# Designing a minibinder against ribonuclease VapC

The target is ribonuclease VapC from Spirosomataceae.

Target sequence: MSGTKILIDTNIAINLFKGDDRLGLLLQDREAYISFISELELLGYQAITIEEESSSVEMFLDECTIIGINSGIKEITTYVQRQYNLKLRDAIIAATSIFLGIPLLSTDNGFERVRELIFIFYEP

Starting binder sequence: NKMEILWDLLDELFEEGFSEENIIAMFKAFFKGDYDEMKEIIEDFFEEKGEDIDEEVEELFEKLQ

Modelled complex:
């Protein structure tokens, strides 16, 4: 049950929309979670992309679980910013994954240095 | 690129105490291209604190436009 949950970032979602079949197989049968900041970034992407991808964004956002910033996530955000010199975007993503106790899937290898994170690096 | 500048601006504002609601409002204004609304959000935030707008915040906002 909890072993199927995975947090993904904006770039993972975009790669999925662009037809990355390998990524589709990796994510099948998993419960996708995203940070509210990834939702905001995807809505911005939706406004400028082609109609086919725009429909994919809409469907994805309807099916995923979107996580806001609560006091626990905010506390962890501040901690990882200081401890690992993460900028806000990456710090919120890492903190969300840590708070929920679920792995993060990302194309950004910079997350590797975050010791508290269960990080899965994806090379597209 | 403007998205990277936006995140740098939000990083500075978060250090100053920006909330989730403030972050969401800034993103929404940015996507509308409503830089006057963004300026109001920043000004209101610092006014509520009784502080002058941070110099780095001003610089980043100018770069964003």
């Amino acid at each position: 049950m909890s072993g199927t949950k995975i947090l993904i970032d904006t770039n993972i979602a975009i790669n999925l929309f662009k037809g990355d079949d390998r990524l589709g197989l990796l994510l099948q049968d998993r419960e996708a979670y995203i940070s509210f900041i990834s939702e905001l970034e995807l809505l911005g992407y939706q406004a400028i992309t082609i109609e086919e991808e725009s429909s994919s964004v809409e469907m994805f956002l309807d099916e995923c679980t979107i996580i806001g910033i609560n006091s626990g996530i905010k506390e962890i955000t501040t901690y990882v910013q200081r401890q690992y010199n993460l900028k806000l975007r990456d710090a919120i993503i890492a903190a969300t994954s840590i708070f929920l106790g679920i792995p993060l899937l990302s194309t950004d290898n910079g997350f590797e240095r975050v010791r508290e994170l269960i990080f899965i690096f994806y090379e597209p | 690129n403007k998205m990277e500048i936006l995140w740098d601006l939000l990083d500075e504002l978060f250090e100053e105490g920006f909330s989730e609601e403030n972050i969401i409002a800034m993103f929404k204004a940015f996507f509308k291209g409503d830089y006057d609304e963004m300026k109001e959000i920043i000004e209101d935030f610092f006014e509520e604190k009784g502080e002058d707008i941070d110099e780095e915040v001003e610089e980043l906002f100018e770069k964003l436009q």

Every structure and every verdict on binding here comes from prediction, and none has been measured.

## 1. What does the binder swap Trp7→Phe do?

It is predicted to weaken binding sharply relative to the starting design, which is the initial reference. Trp7 rests against target Ile37, Glu41, Leu88 and Arg89, and hydrogen-bonds to Glu41. Phenylalanine, smaller and without a ring NH, loses that bond and the Leu88 contact, which probably explains the drop.

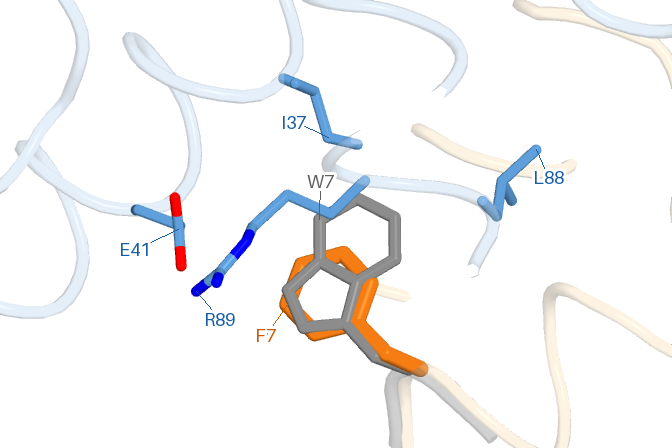
Binder Trp7→Phe, old side chain in gray and new in orange, with target Ile37, Glu41, Leu88 and Arg89 in blue. Throughout, dashed lines are the polar contacts of just the one model drawn; a bond that most other predictions lack is treated as absent in the text.

## 2. How do Phe14→Tyr and Glu20→Asp fare together?

The mutant comes out far behind in the prediction. Tyr14 keeps target Leu88 but lets go of Lys74 and Thr77. The shorter Asp20 gains a salt bridge to target Lys74, yet loses Phe36, Gly68 and a hydrogen bond to the Ile69 backbone. Either swap could be responsible.

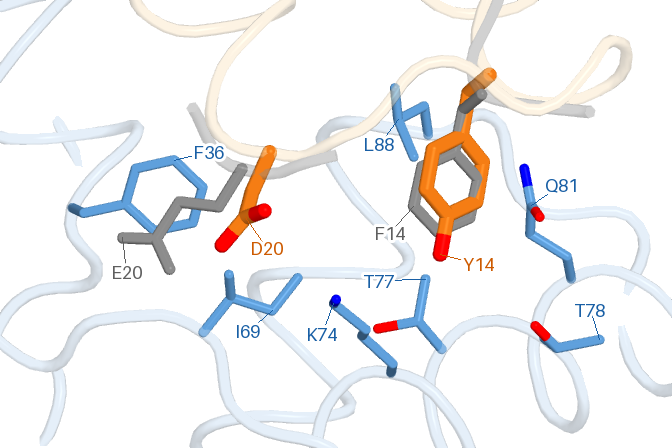
Phe14→Tyr and Glu20→Asp beside target Phe36, Ile69, Lys74, Thr77 and Leu88.

## 3. What comes of Trp7→Asp, Lys28→Arg and Phe31→Tyr?

Predicted binding weakens greatly, and the binder can no longer be placed reliably. In the reference, Phe31 lies against target Leu40 and Gly44, while Lys28 has no stable partner. Removing the Trp7 ring and putting an acid near target Glu41 is a plausible cause, though this mutant does not isolate it.

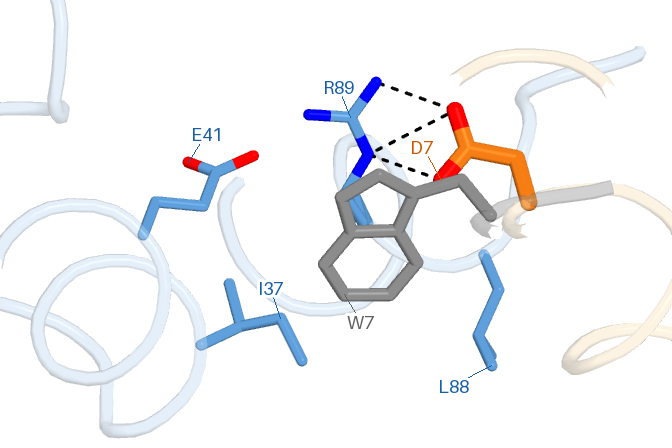
Trp7→Asp with target Ile37, Glu41, Leu88 and Arg89.

## 4. What happens with Trp7→Gln and Asp11→Leu?

The pair falls far behind in the prediction, with no dependable binding position. Asp11 ordinarily hydrogen-bonds to target Gln81 and touches Leu88. A leucine side chain cannot make that bond, and glutamine lacks the broad face of tryptophan, so neighbouring footholds on the binder's first helix may be lost together.

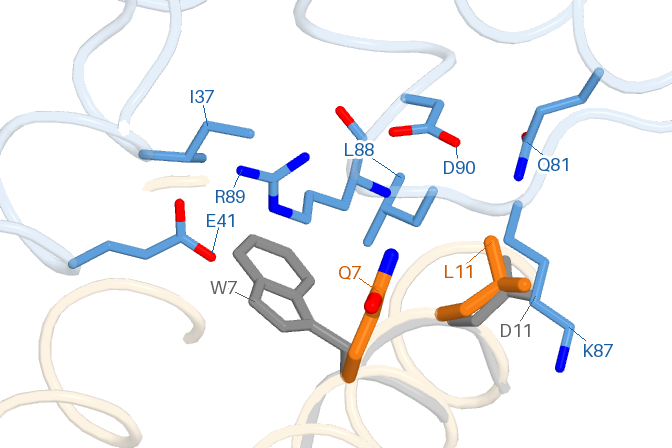
Trp7→Gln and Asp11→Leu laid onto the reference pose, near target Glu41, Gln81, Leu88 and Arg89.

## 5. Where do Asp8→Gln, Ile24→Leu and Phe31→Leu leave the design?

They leave it far behind in the prediction. Neutral Gln8 gives up the salt bridge to target Lys87, Leu24 moves from target Phe36 to Leu40, and Leu31 loses its hold on target Leu40 and Gly44.

The whole binder shifts. Its Met3 and Ile23 pick up target Gly44 and Leu88, but its Trp7 and Asp11 lose their hydrogen bonds. Swaps can thus disturb residues that are themselves unchanged.

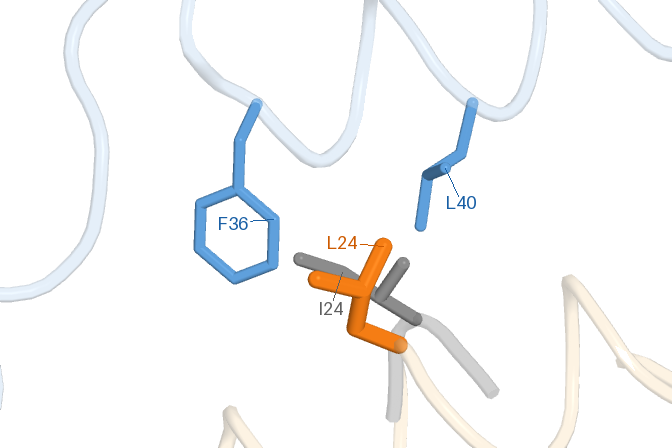
Ile24→Leu next to target Phe36 and Leu40.

## 6. What is the effect of Leu6→Ile, Asn22→Asp and Lys39→Glu?

These swaps are predicted to weaken binding. None of the positions touches the target consistently, before or after, and binder Met3 gains a contact with target Glu41, so the contacts do not explain the result. Added negative charge or reduced helix stability might contribute.

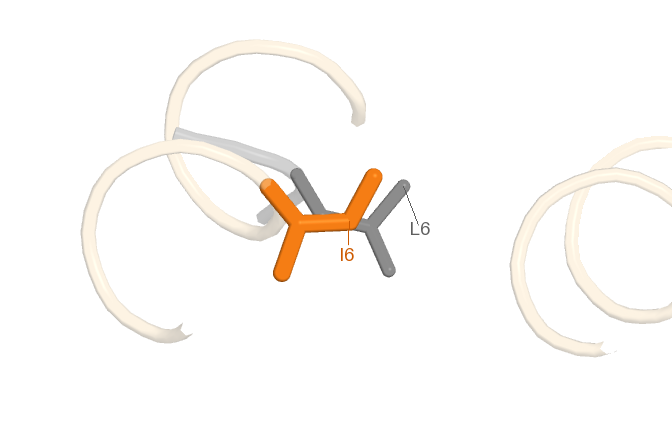
Leu6→Ile, with no target residue near enough to draw.

## 7. What does Trp7→Gln do alone?

It comes out far behind in the prediction, without a trustworthy placement on the target. Glutamine can donate a hydrogen bond, as tryptophan does to target Glu41, but that ability appears insufficient. The large ring lying against target Ile37, Leu88 and Arg89 probably matters as well.

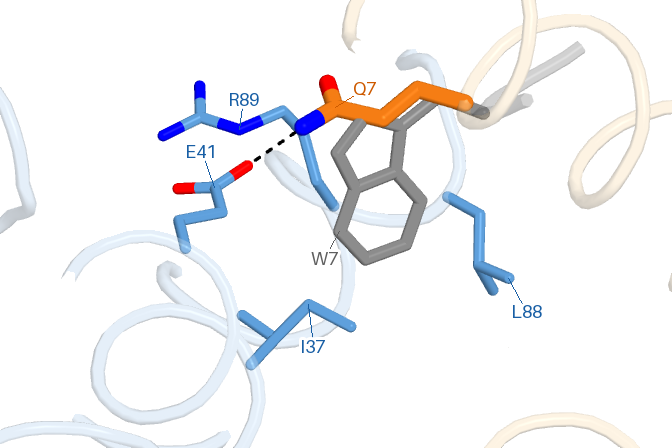
Trp7→Gln among target Ile37, Glu41, Leu88 and Arg89.

## 8. How does Asp11→Ser compare with the reference?

Binding is predicted to weaken. Where aspartate hydrogen-bonds to target Gln81 and sits against Leu88, serine only grazes them. It is still polar, but is probably too short to bridge the gap.

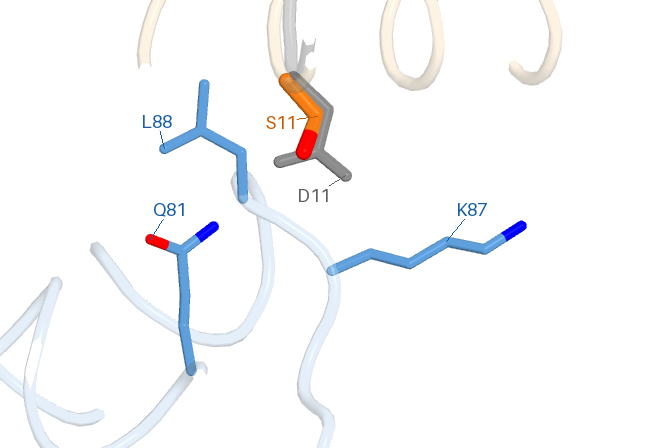
Asp11→Ser facing target Gln81, Lys87 and Leu88.

## 9. And what about Asp11→Val?

This mutant lands far behind in the prediction, and no convincing complex emerges. Valine has no side-chain group to bond with target Gln81, and its branched shape is a poor fit for helices. Given the milder loss with serine, the position seems to prefer a polar residue.

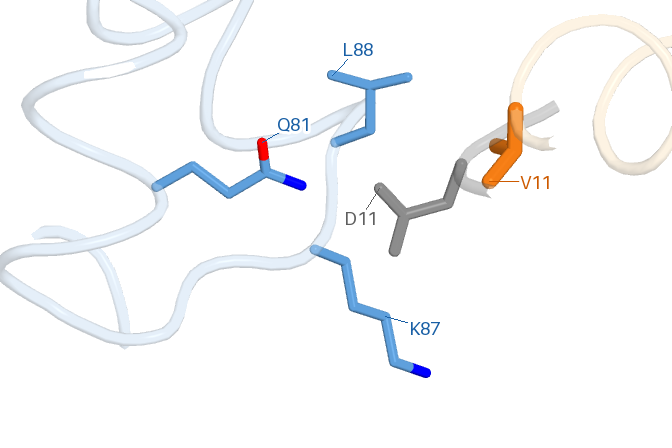
Asp11→Val facing target Gln81, Lys87 and Leu88.

## 10. What follows from Phe14→Trp and Phe27→Met?

The pair is predicted to strengthen binding, and this mutant becomes the reference. Trp14 keeps target Lys74 and Leu88, loses Thr77, and adds a hydrogen bond to Gln81 that a phenylalanine ring cannot offer. Flexible Met27 stays on target Leu40.

Elsewhere, binder Lys28 reaches target Leu40 and binder Phe31 meets target Glu41, while Trp7 loses its packing against Glu41 but keeps the hydrogen bond. The new bond to Gln81 is an appealing explanation, but neither swap is tested alone.

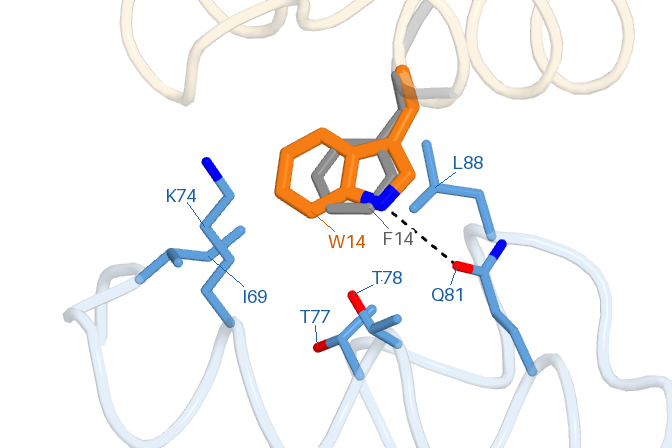
Phe14→Trp with target Ile69, Lys74, Thr77, Gln81 and Leu88.

## 11. How does the design respond to Trp7→Tyr and Asp8→Pro?

It drops far behind in the prediction. Tyr7 still hydrogen-bonds to target Glu41 and touches Arg89, but misses Ile37 and Leu88. Pro8 forfeits the salt bridge to target Lys87, and binder Asp11 loses its bond to target Gln81. Proline, lacking a backbone NH, may also distort the first helix.

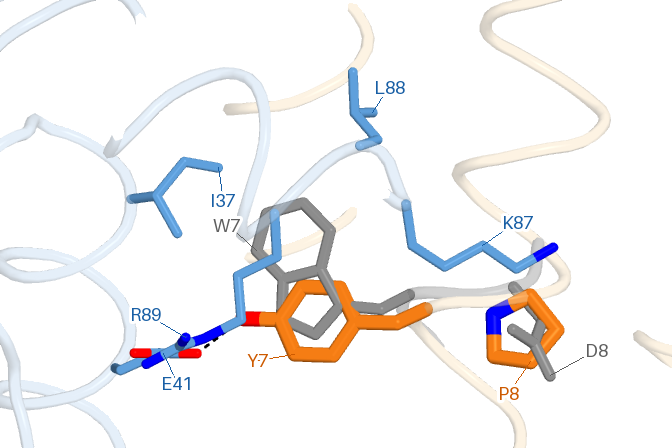
Trp7→Tyr and Asp8→Pro near target Ile37, Glu41, Lys87, Leu88 and Arg89.

## 12. What do Trp7→Asp, Glu20→Gln and Phe31→Tyr add up to?

Together they are predicted to weaken binding. Asp7 forms a salt bridge with target Arg89 and touches Lys87, but abandons Ile37, Glu41 and Leu88. Binder Met3 and Met27 also reach that arginine, while Asp11 loses target Leu88 and Trp14 loses its bond to target Gln81. Gln20 and Tyr31 keep their predecessors' contacts, which makes the missing tryptophan the likeliest cause.

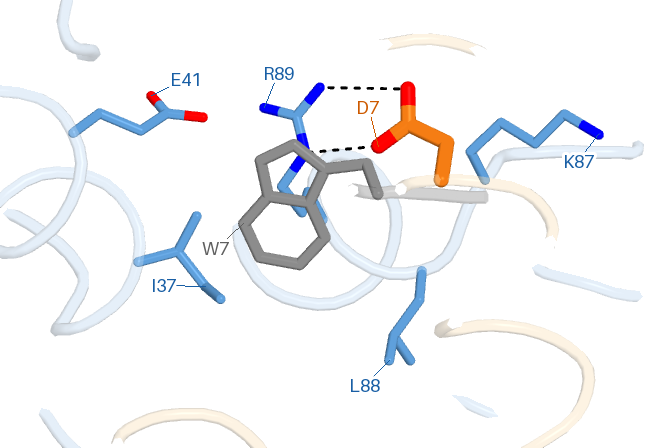
Trp7→Asp beside target Ile37, Glu41, Lys87, Leu88 and Arg89.

## 13. What does Glu20→Gln do alone?

It comes out ahead in the prediction and joins the reference. Gln20 preserves the hydrogen bond to the backbone of target Ile69 and the packing against Phe36 and Ile69, and adds Gly68. An amide has the reach of glutamate without the charge, which may make it easier to bury against this largely nonpolar patch. In the previous mutant, the accompanying swaps apparently mask this benefit.

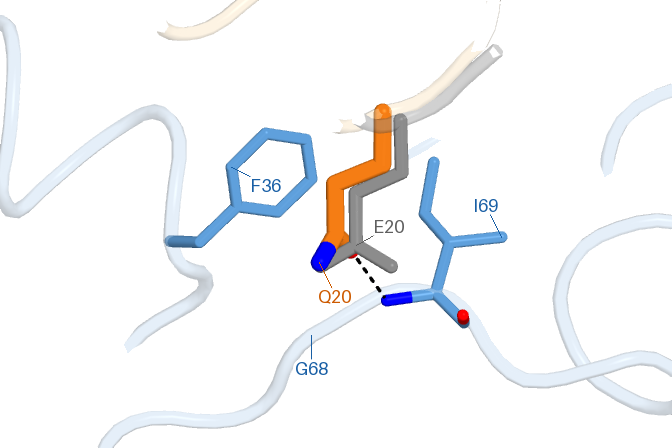
Glu20→Gln against target Phe36, Gly68 and Ile69.

## 14. How do Trp14→Ser and Gln20→Trp perform?

The prediction puts this mutant behind. Trp14 covers target Ile69, Lys74 and Leu88 and bonds to Gln81, whereas little Ser14 merely brushes Gln81. Trp20 settles against target Ile69, Lys74, Thr77 and Ile92, partly filling the vacancy, but without the backbone hydrogen bond.

Binder Trp7, Asp11 and Ile23 find new contacts, yet Asp8 loses its salt bridge and Asp11 parts from target Gln81 and Leu88. The new packing seems not to repay the lost polar links.

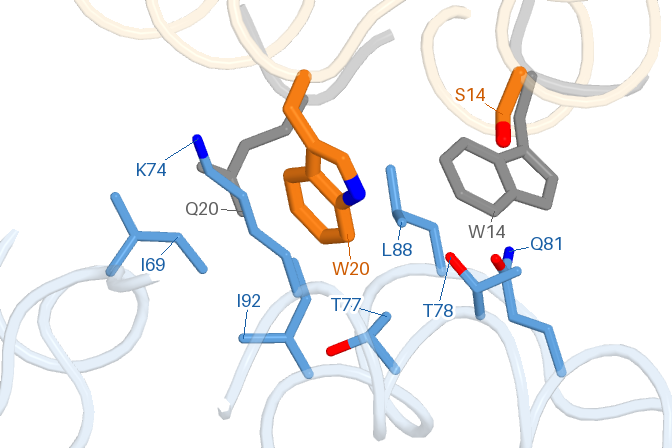
Gln20→Trp and Trp14→Ser, with the old binder laid onto the new pose, near target Ile69, Lys74, Thr77, Gln81 and Ile92.

## 15. What results from Asp8→Gln, Asp11→Trp and Phe31→Arg?

Much weaker binding is predicted, and the binder's placement becomes uncertain. The swaps remove the acids that engage target Lys87 and Gln81, along with the ring lying over target Glu41 and Gly44. Tryptophan may also be too bulky for position 11, but the effects cannot be separated.

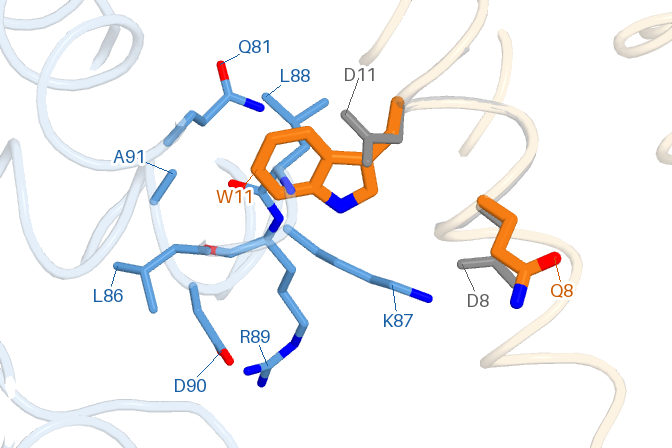
Asp11→Trp and Asp8→Gln laid onto the reference pose, near target Gln81, Lys87, Leu88 and Arg89.

## 16. What happens with Met3→Asp, Ile24→Thr and Phe31→Tyr?

The mutant comes out ahead in the prediction, and all three swaps are kept. Asp3 drops methionine's contact with target Glu41, the smaller Thr24 keeps target Leu40 but releases Phe36, and Tyr31 lies over target Glu41 and Gly44 as phenylalanine does. The contacts do not account for the gain. More polar side chains may suit these positions, but no single swap can be credited.

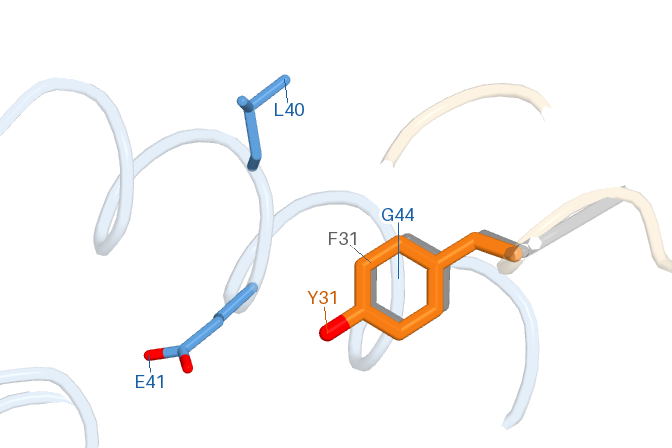
Phe31→Tyr beside target Leu40, Glu41 and Gly44.

## Which design leads overall?

Mutant 16 does, coming out far ahead of the starting design in the prediction, with a confidently modelled interface. It carries Met3→Asp, Phe14→Trp, Glu20→Gln, Ile24→Thr, Phe27→Met and Phe31→Tyr.

Final binder sequence: NKDEILWDLLDELWEEGFSQENITAMMKAFYKGDYDEMKEIIEDFFEEKGEDIDEEVEELFEKLQ

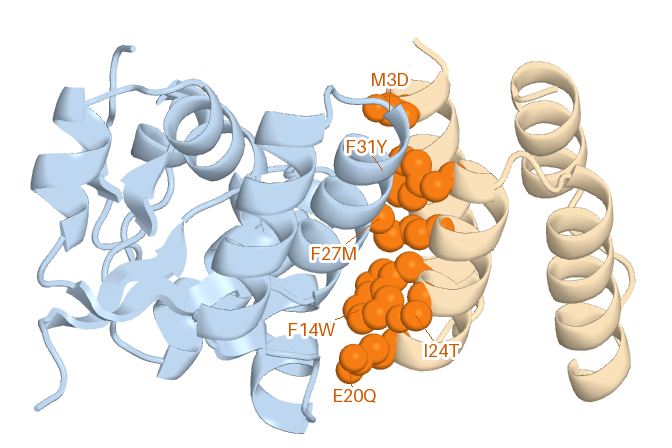
The whole final complex, with the target pale blue, the binder pale orange and side chains that differ from the start as orange spheres.

## What does this target want from a binder?

On the binder's first helix, the predictions favor tryptophan at position 7, where it both covers target Ile37, Leu88 and Arg89 and bonds to Glu41. They favor aspartate at 11 for target Gln81 and Leu88. An acid at 8 for target Lys87 and a tryptophan at 14 that bonds to target Gln81 also look useful, though both are tested only in combinations.

On the second helix, they favor glutamine at 20, neutral and long enough to reach the backbone of target Ile69. With less direct support, they favor Thr24 and Met27 around target Leu40, and an aromatic ring at 31 over target Glu41 and Gly44.

They disfavor every replacement tried for Trp7, a shorter or hydrophobic residue at 11, and combinations that give up the polar links to target Gln81, Lys87 or the Ile69 backbone, even when new contacts appear in return.